The target was a TfoX N-terminal domain-containing protein from Actinomycetota, possibly a single domain of it: MTVDELFERASRRLVRGPGVEQGRMLHAVGLRVAGGKYFAFVTGGQLVVKLPAGRVAELIASREGIPFSAGKGRPMKEWVGLRPRDEAACAAYLREARKFVAGESLVPG

The starting design was an 83-residue minibinder: MSEKEKEVEKLIKEILKYLKKLMGEGDFTVVKKAAKAEDKLMELAKNNPKYQKIGVKRLGPFMPKLADFMNKHQEKIKKELKQ

Modelled complex:
């Protein structure tokens, strides 16, 4: 099962629950908190998720994650590329990213 | 190179140019133009896996950066798209 297929299955479950919407940007389908921030896409055969910078660094150090760059730029601090092995792993990363961006939206000024 | 392939390459270059103006220069007037170019590219690629693949390869790497930008400027982007 490809990462694209795992994402489709995991995202369908999240969208059935409250607070998550599917959206489309520039040929890619992504997930966002309802009325808020995008936190996941699939591109280049990878699941790409928004996570805290420390968590991104941990995933890269453990080789679970791959640094992700916009084009030829430097690796993004709060986005990481992943290749989850199954739907459960994919869903876990999606929930983690959702929690992060939902908390970002609620952070007081 | 076929005429359709030339048009796909032209649209990708236009989209990338508009993204640079938007995110690099803060020019929100290009949002509607970028959306129109994307719509045209999607139509050209609709039943052509080769062009779908090129679109993902060329534009996909910019999706997280665009997402971060759009998250910071949601109201401005939304307003421009409604025109």
């Amino acid at each position: 099962m490809t990462v694209d297929e795992l994402f489709e299955r995991a995202s369908r479950r999240l969208v059935r629950g409250p607070g998550v919407e599917q959206g489309r940007m520039l040929h890619a389908v992504g997930l966002r908190v309802a009325g808020g921030k995008y936190f996941a896409f699939v591109t280049g055969g990878q699941l790409v998720v928004k996570l805290p910078a420390g968590r991104v660094a941990e995933l890269i150090a453990s080789r679970e994650g791959i640094p992700f760059s916009a084009g030829k730029g430097r690796p993004m601090k709060e986005w990481v590329g992943l290749r989850p092995r199954d739907e459960a792993a994919c869903a876990a990363y999606l929930r983690e990213a959702r929690k992060f961006v939902a908390g970002e939206s609620l952070v007081p000024g | 190179m076929s005429e359709k392939e030339k048009e796909v390459e032209k649209l990708i270059k236009e989209i990338l140019k508009y993204l640079k103006k938007l995110m690099g220069e803060g020019d929100f007037t290009v949002v509607k133009k970028a959306a129109k170019a994307e719509d045209k590219l999607m139509e050209l690629a609709k039943n052509n896996p080769k062009y779908q693949k090129i679109g993902v390869k060329r534009l996909g790497p910019f999706m997280p950066k665009l997402a971060d930008f759009m998250n910071k400027h949601q109201e401005k982007i939304k307003k421009e798209l409604k025109q």

The site spanned strands and loops of the target. At one side, Met25, Leu26 and His27 met residues from the binder's three helices. Binder helix 3 ran on across the target's Phe41, Phe68, Met76 and Trp79, passed Lys50, and reached the loop from Gly35 to Tyr38.

All structures and changes in binding described here were computed, and none was confirmed by measurement. Each step made two substitutions in the baseline, the best design up to that point.

Following Leu66→Val and Asp68→Tyr, the target was predicted to be bound far worse than by the starting design. In helix 3, Leu66 had rested on the target's Met25 and Leu26, while Asp68 had formed a salt bridge with Lys50 and a hydrogen bond to Trp79. The variant could not be placed reliably, perhaps because tyrosine could not replace that charged anchor.

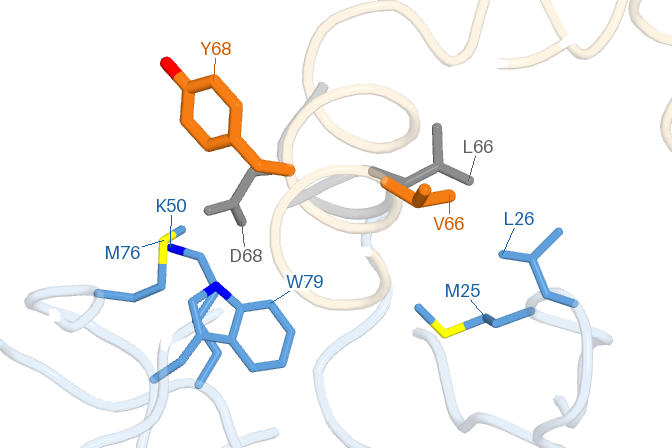
Binder Asp68→Tyr and Leu66→Val, with old side chains gray, new ones orange, and target Met25, Leu26, Lys50 and Trp79 blue. These views use one predicted model apiece and draw its polar contacts as dashes; the text counts only contacts that most of the models share.

Grafting Gly55→Ala and Pro64→Ala onto the baseline improved its modelled grip. Ala55 settled against the target's His27, which glycine had only grazed. Ala64 kept proline's contacts with target Phe68, Met76 and Trp79 and added Phe41. Alanine also favors a helix more than glycine or proline does, so either substitution may have steadied helix 3. Both were carried forward.

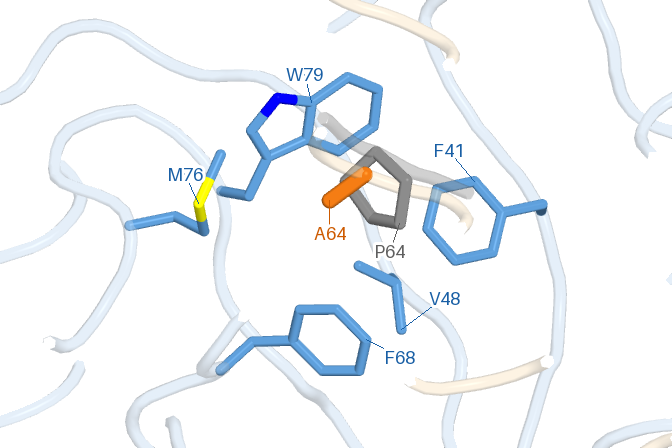
Binder Pro64→Ala among target Phe41, Phe68, Met76 and Trp79.

Next, Leu59→Lys and Gln74→Phe sharply lowered predicted binding. Lys59 hydrogen-bonded to the target's His27 but gave up leucine's contact with Leu26. Phe74 lay against target Arg32 and Gly35 instead of Gly36. Putting a charge where leucine had packed may have cost more than the hydrogen bond repaid, and the baseline stood.

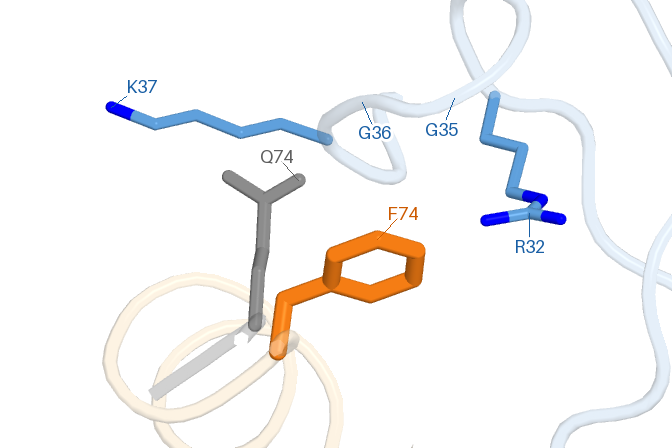
Binder Gln74→Phe beside target Arg32, Gly35, Gly36 and Lys37.

Once Met63→Phe and Ala64→Phe were made, the computed interaction was severely undermined. Met63 had fitted among the target's Met25, His27, Phe41 and Thr43, with Ala64 against the neighboring aromatic patch. No dependable binding arrangement emerged, suggesting that there was too little room for two adjacent rings.

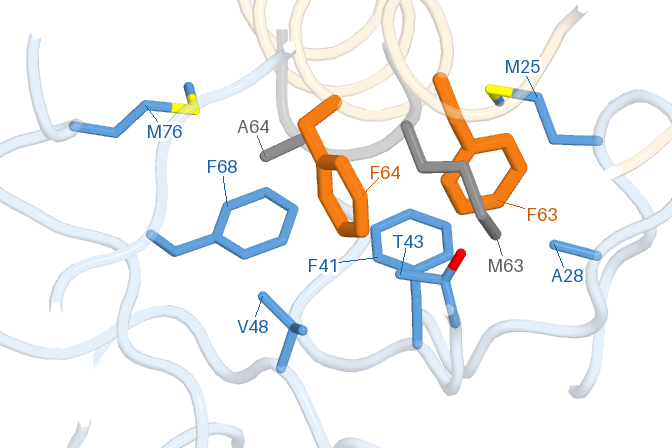
Binder Met63→Phe and Ala64→Phe with target Met25, Phe41, Thr43 and Phe68.

The Phe62→Asp and Gln74→Ser variant was expected to be less able to bind. Phe62 had only brushed the target's Leu26, and Gln74 had leaned on Gly36. Neither replacement held a lasting contact. The binder's Lys78 also came close to the target's Arg32, so repulsion may have compounded the lost packing.

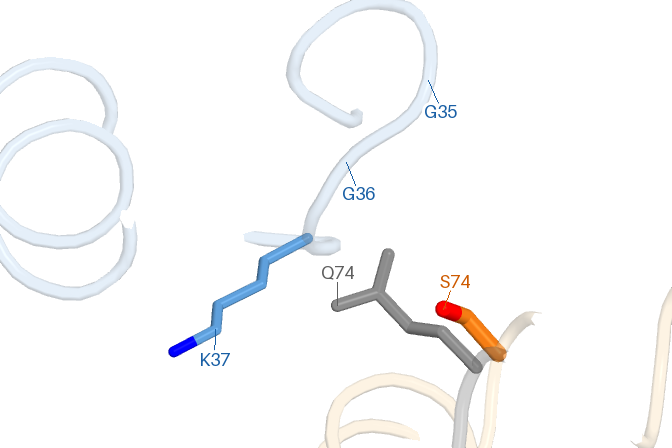
Binder Gln74→Ser near target Gly35, Gly36 and Lys37.

With Glu38→Ser and Phe62→His, predicted affinity increased. In helix 2, Ser38 touched the target's Leu26 as glutamate had, while His62 made no persistent contact. The contacts did not explain the gain, although removing a charge from beside a leucine may have helped. The pair joined the baseline.

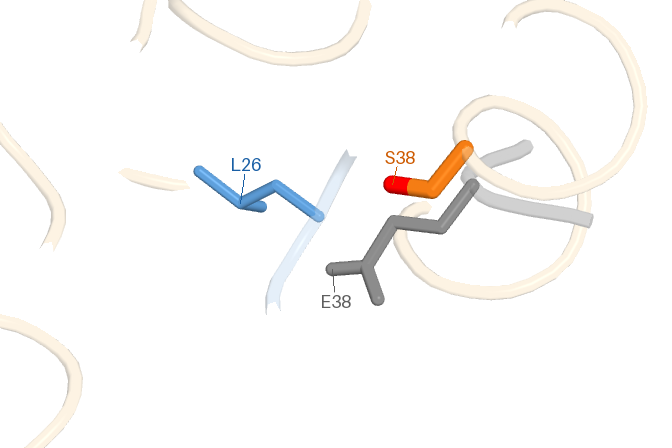
Binder Glu38→Ser next to target Leu26.

Following Ala64→Pro and Gln74→Pro, the target was expected to be bound much less well. Pro64 reached the same target residues as alanine, but Pro74 lost Gly36, and binder Ala55 and Lys65 slipped off target His27 and Met76, respectively. Proline lacks the backbone hydrogen-bond donor that a helix relies on, so distortion of helix 3 was a plausible cause.

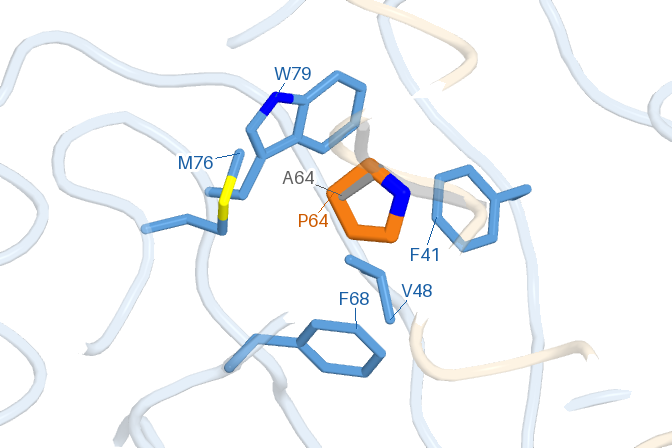
Binder Ala64→Pro facing target Phe41, Phe68, Met76 and Trp79.

Introducing Asn71→Phe and Gln74→His greatly loosened the baseline's predicted grip. Asn71 had hydrogen-bonded to the backbone of the target's Tyr38. Phe71 lay against target Lys37, Lys50 and Glu104, but its ring could not supply that bond, and His74 shifted from Gly36 to Lys37. The new packing seemed a poor exchange for a specific polar contact.

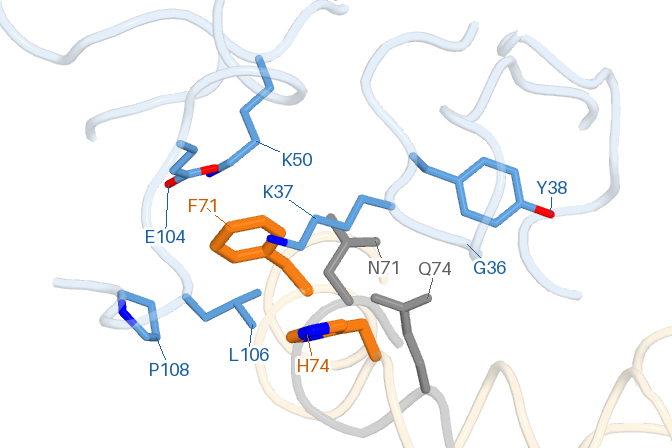
Binder Asn71→Phe and Gln74→His with target Gly36, Lys37, Tyr38, Lys50 and Glu104.

In the next step, Ala55→Gly and Asn71→Asp lowered computed binding steeply. Gly55 all but let go of the target's His27, whereas Asp71 kept the backbone hydrogen bond to Tyr38 but no longer packed against that residue. A more flexible helix, the new charge, or both could have been responsible.

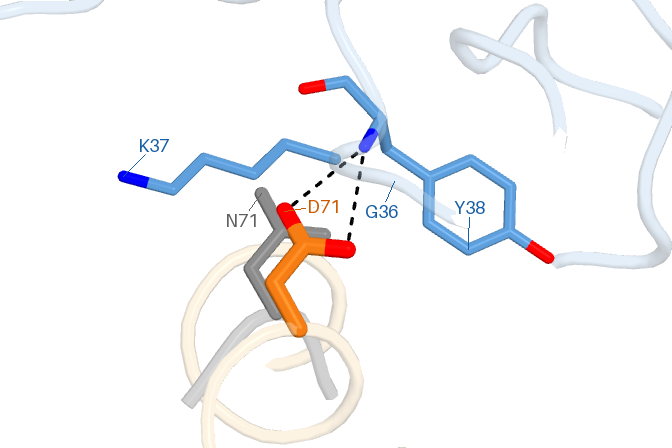
Binder Asn71→Asp beside target Gly36, Lys37 and Tyr38.

Once Met63→Ser and Ala64→Ser were in place, the modelled interaction was much weaker. Ser63 hydrogen-bonded to the target's His27 but lost Met25, while Ser64 kept alanine's neighbors. Both hydroxyls now faced largely nonpolar surface, where shedding their water was probably costly.

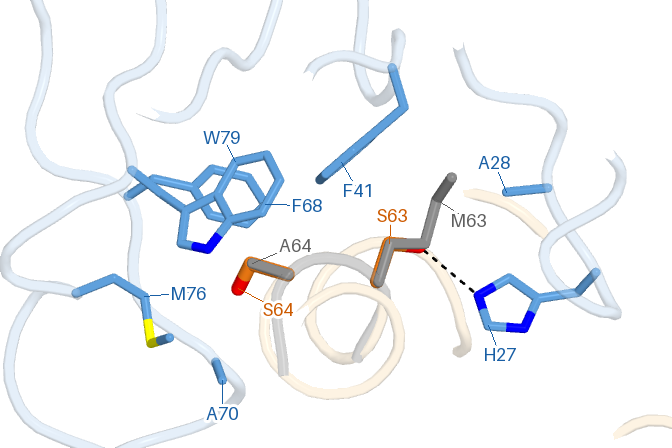
Binder Met63→Ser and Ala64→Ser among target His27, Phe41, Phe68 and Trp79.

The Gly60→Leu and Met63→Gln variant was predicted to be far less able to bind. Leu60 pressed on the target's Thr43, which glycine had hardly reached, and Gln63 hydrogen-bonded to His27 and the Met25 backbone. However, binder Met42, Ala55 and Met70 lost their respective contacts with target Arg24, His27 and Tyr38. Added bulk or polarity may have unseated the helices.

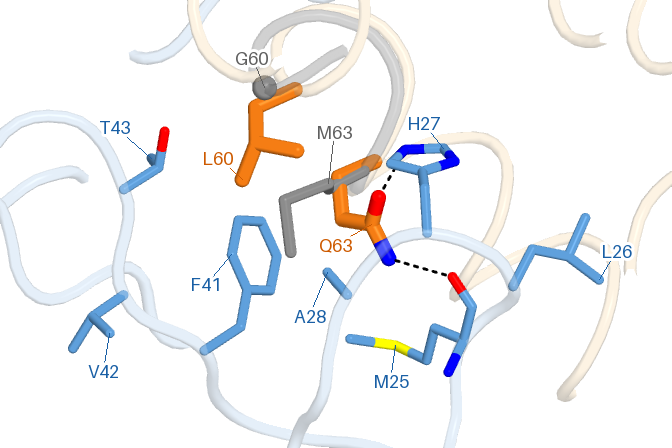
Binder Gly60→Leu and Met63→Gln with target Met25, His27, Phe41 and Thr43.

With Met63→Leu and Asn71→Asp, expected affinity decreased. Leu63 preserved methionine's contacts and added the target's Ala28, while Asp71 again kept its hydrogen bond but lost its packing against Tyr38. Aspartate had now appeared in two losing pairs, which cast suspicion on it without clearing leucine.

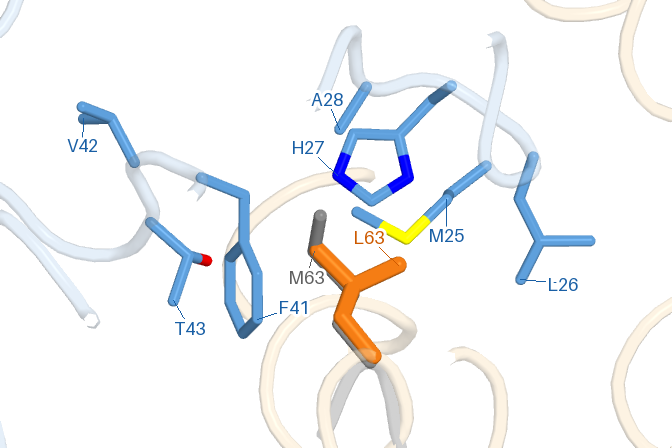
Binder Met63→Leu among target Met25, His27, Ala28 and Phe41.

Following Leu66→Tyr and Gln74→Leu, the target was predicted to be bound better. Tyr66 covered the target's Met25 as well as Leu26, and Leu74 stayed on Gly36. Binder Ala35 and Ser38 also reached target Arg24, and Ser38 gained a hydrogen bond to the Leu26 backbone. The broad ring may have suited this nonpolar stretch, though its effect was not isolated. Both substitutions were kept.

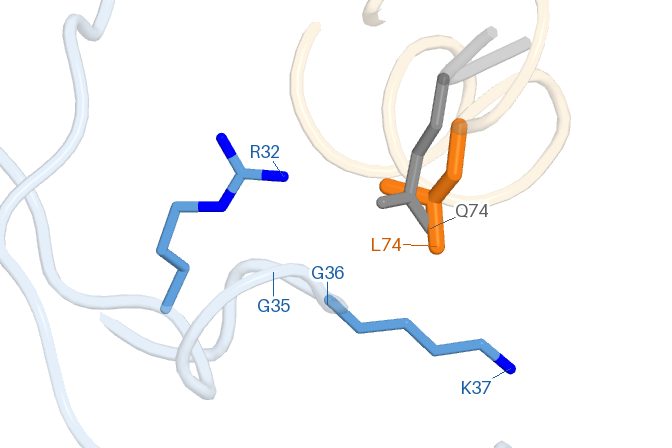
Binder Gln74→Leu near target Arg32, Gly35, Gly36 and Lys37.

Grafting Val31→Thr and Ser38→Gln onto that baseline tightened its computed grip. Binder position 31 had no stable target contact before or after, and Gln38 retained serine's contacts, including the backbone hydrogen bond. The gains lay elsewhere, as binder Asp39, Val56 and Leu59 met target Arg24, His27 and Leu26, respectively, hinting at a better overall fit. This became the baseline.

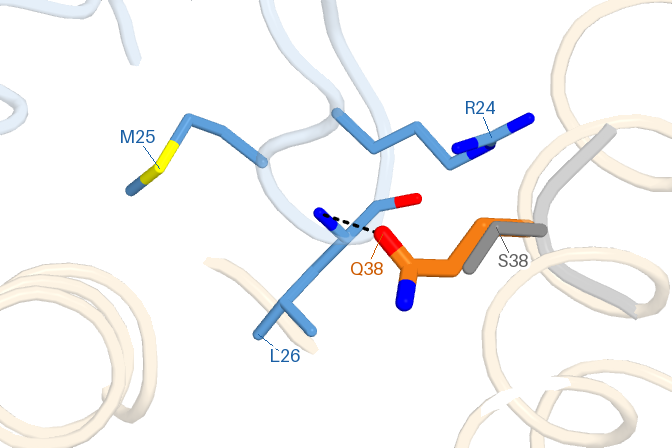
Binder Ser38→Gln beside target Arg24, Met25 and Leu26.

Then Val56→Thr and Asn71→Val lowered predicted binding by a wide margin. Val56 had rested on the target's His27, and Asn71 had held Lys37 and Tyr38. The variant's placement was too uncertain to read new contacts from, but a valine side chain could not have reproduced asparagine's hydrogen bond.

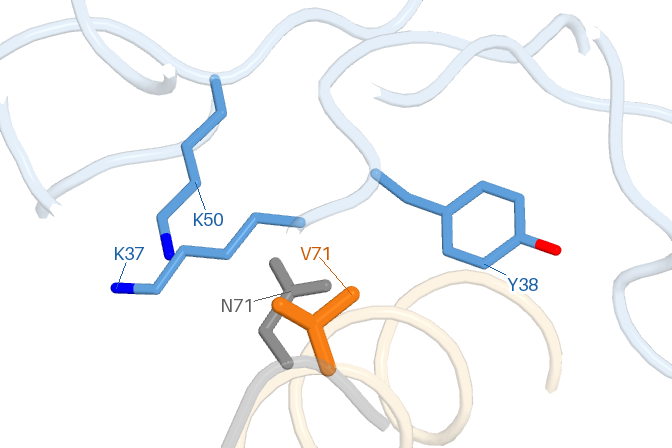
Binder Asn71→Val with target Lys37, Tyr38 and Lys50.

Once Val56→Asn and Ala64→Glu were made, the modelled interaction was badly undermined. Asn56 traded packing on the target's His27 for a hydrogen bond. Glu64 lost target Met76 and set a negative charge against Phe68 and Trp79, an environment unlikely to compensate for its lost hydration.

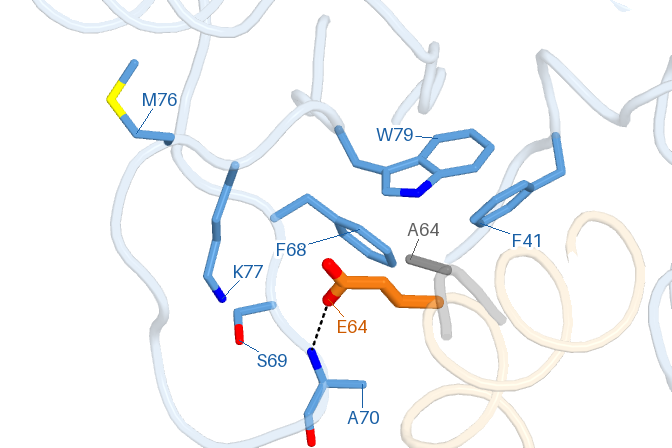
Binder Ala64→Glu facing target Phe41, Phe68, Met76 and Trp79.

The Gln38→Asn and Leu74→Ile variant was expected to be much less able to bind. The shorter Asn38 kept the hydrogen bond to the target's Leu26 backbone but lost Arg24, as did binder Ala35. Ile74 touched target Gly36 and Lys37. Binder Leu41 and Met42 also lost contacts, so these conservative substitutions may have shifted helix 2.

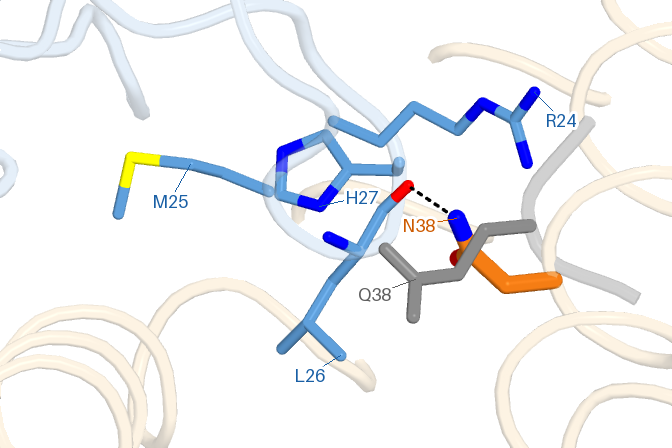
Binder Gln38→Asn alongside target Arg24, Met25, Leu26 and His27.

With Ile15→His and Asn71→Leu, predicted affinity fell steeply. Ile15, in helix 1, had scarcely met the target's Leu26, and no trustworthy arrangement was found for the variant. Losing asparagine's bond to the target's Tyr38 was a likely contributor, though histidine might also have disturbed the binder's own fold.

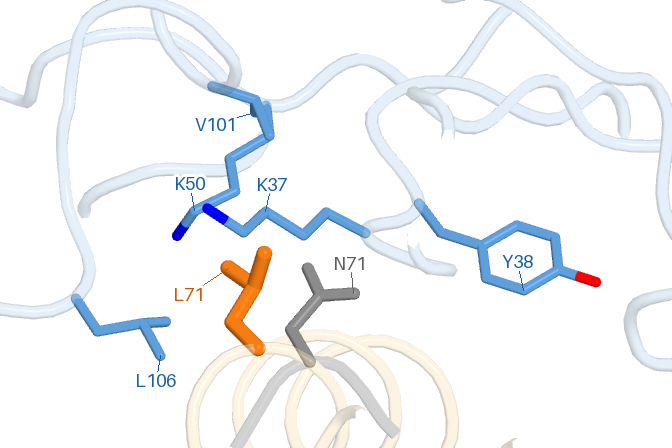
Binder Asn71→Leu near target Lys37, Tyr38 and Lys50.

Following Ala55→Val and Tyr66→Glu, the target was predicted to be bound worse than by the baseline. Val55 still touched the target's His27, but binder Leu41 and Val56 no longer did. Glu66 lost target Met25 and hydrogen-bonded to the Leu26 backbone, while binder Gln38 lost its own bond there. Crowding around His27 or reduced cover of Met25 could have explained the decline.

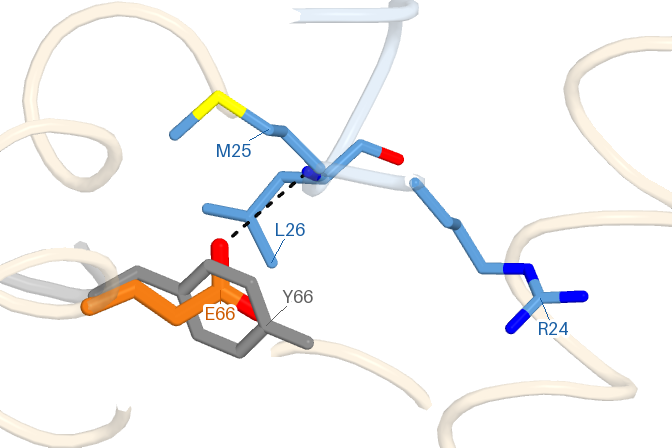
Binder Tyr66→Glu beside target Arg24, Met25 and Leu26.

The best design therefore carried Val31→Thr, Glu38→Gln (by way of serine), Gly55→Ala, Phe62→His, Pro64→Ala, Leu66→Tyr and Gln74→Leu. Its interface was modelled with confidence, and it was predicted to bind far better than the starting design.

Its sequence was: MSEKEKEVEKLIKEILKYLKKLMGEGDFTVTKKAAKAQDKLMELAKNNPKYQKIAVKRLGPHMAKYADFMNKHLEKIKKELKQ

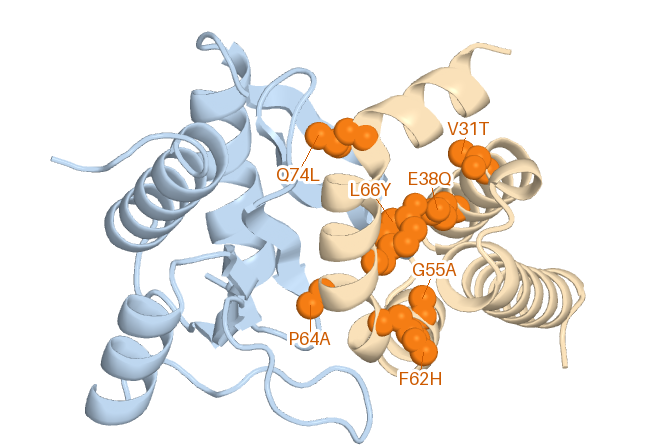
The whole final complex, with the target pale blue, the binder pale orange, and side chains that differ from the start as orange spheres.

Because substitutions came in pairs, the preferences of single positions remained inferences. At the center of helix 3, the predictions favored nonpolar side chains of matched size: flexible Met63 among the target's Met25, His27 and Phe41, and small Ala64 against its Phe68, Met76 and Trp79. Further along, they favored keeping the polar anchors, Asp68 for the target's Lys50 and Trp79, and neutral Asn71 for the backbone of its Tyr38. Every pair that replaced Met63 or Asn71 fared worse. At binder position 74, leucine or glutamine served against the target's Gly36.

Around the target's Arg24 to His27, the predictions favored a close wrap of binder Ala55, Val56, Leu59 and Tyr66. Helix 2 completed it, with Gln38 hydrogen-bonded to the target's Leu26 backbone and Asp39 in a salt bridge with its Arg24. They disfavored designs with proline or added glycine in helix 3, paired aromatic rings at positions 63 and 64, or polar and charged groups in place of nonpolar packing, even when those groups made new hydrogen bonds.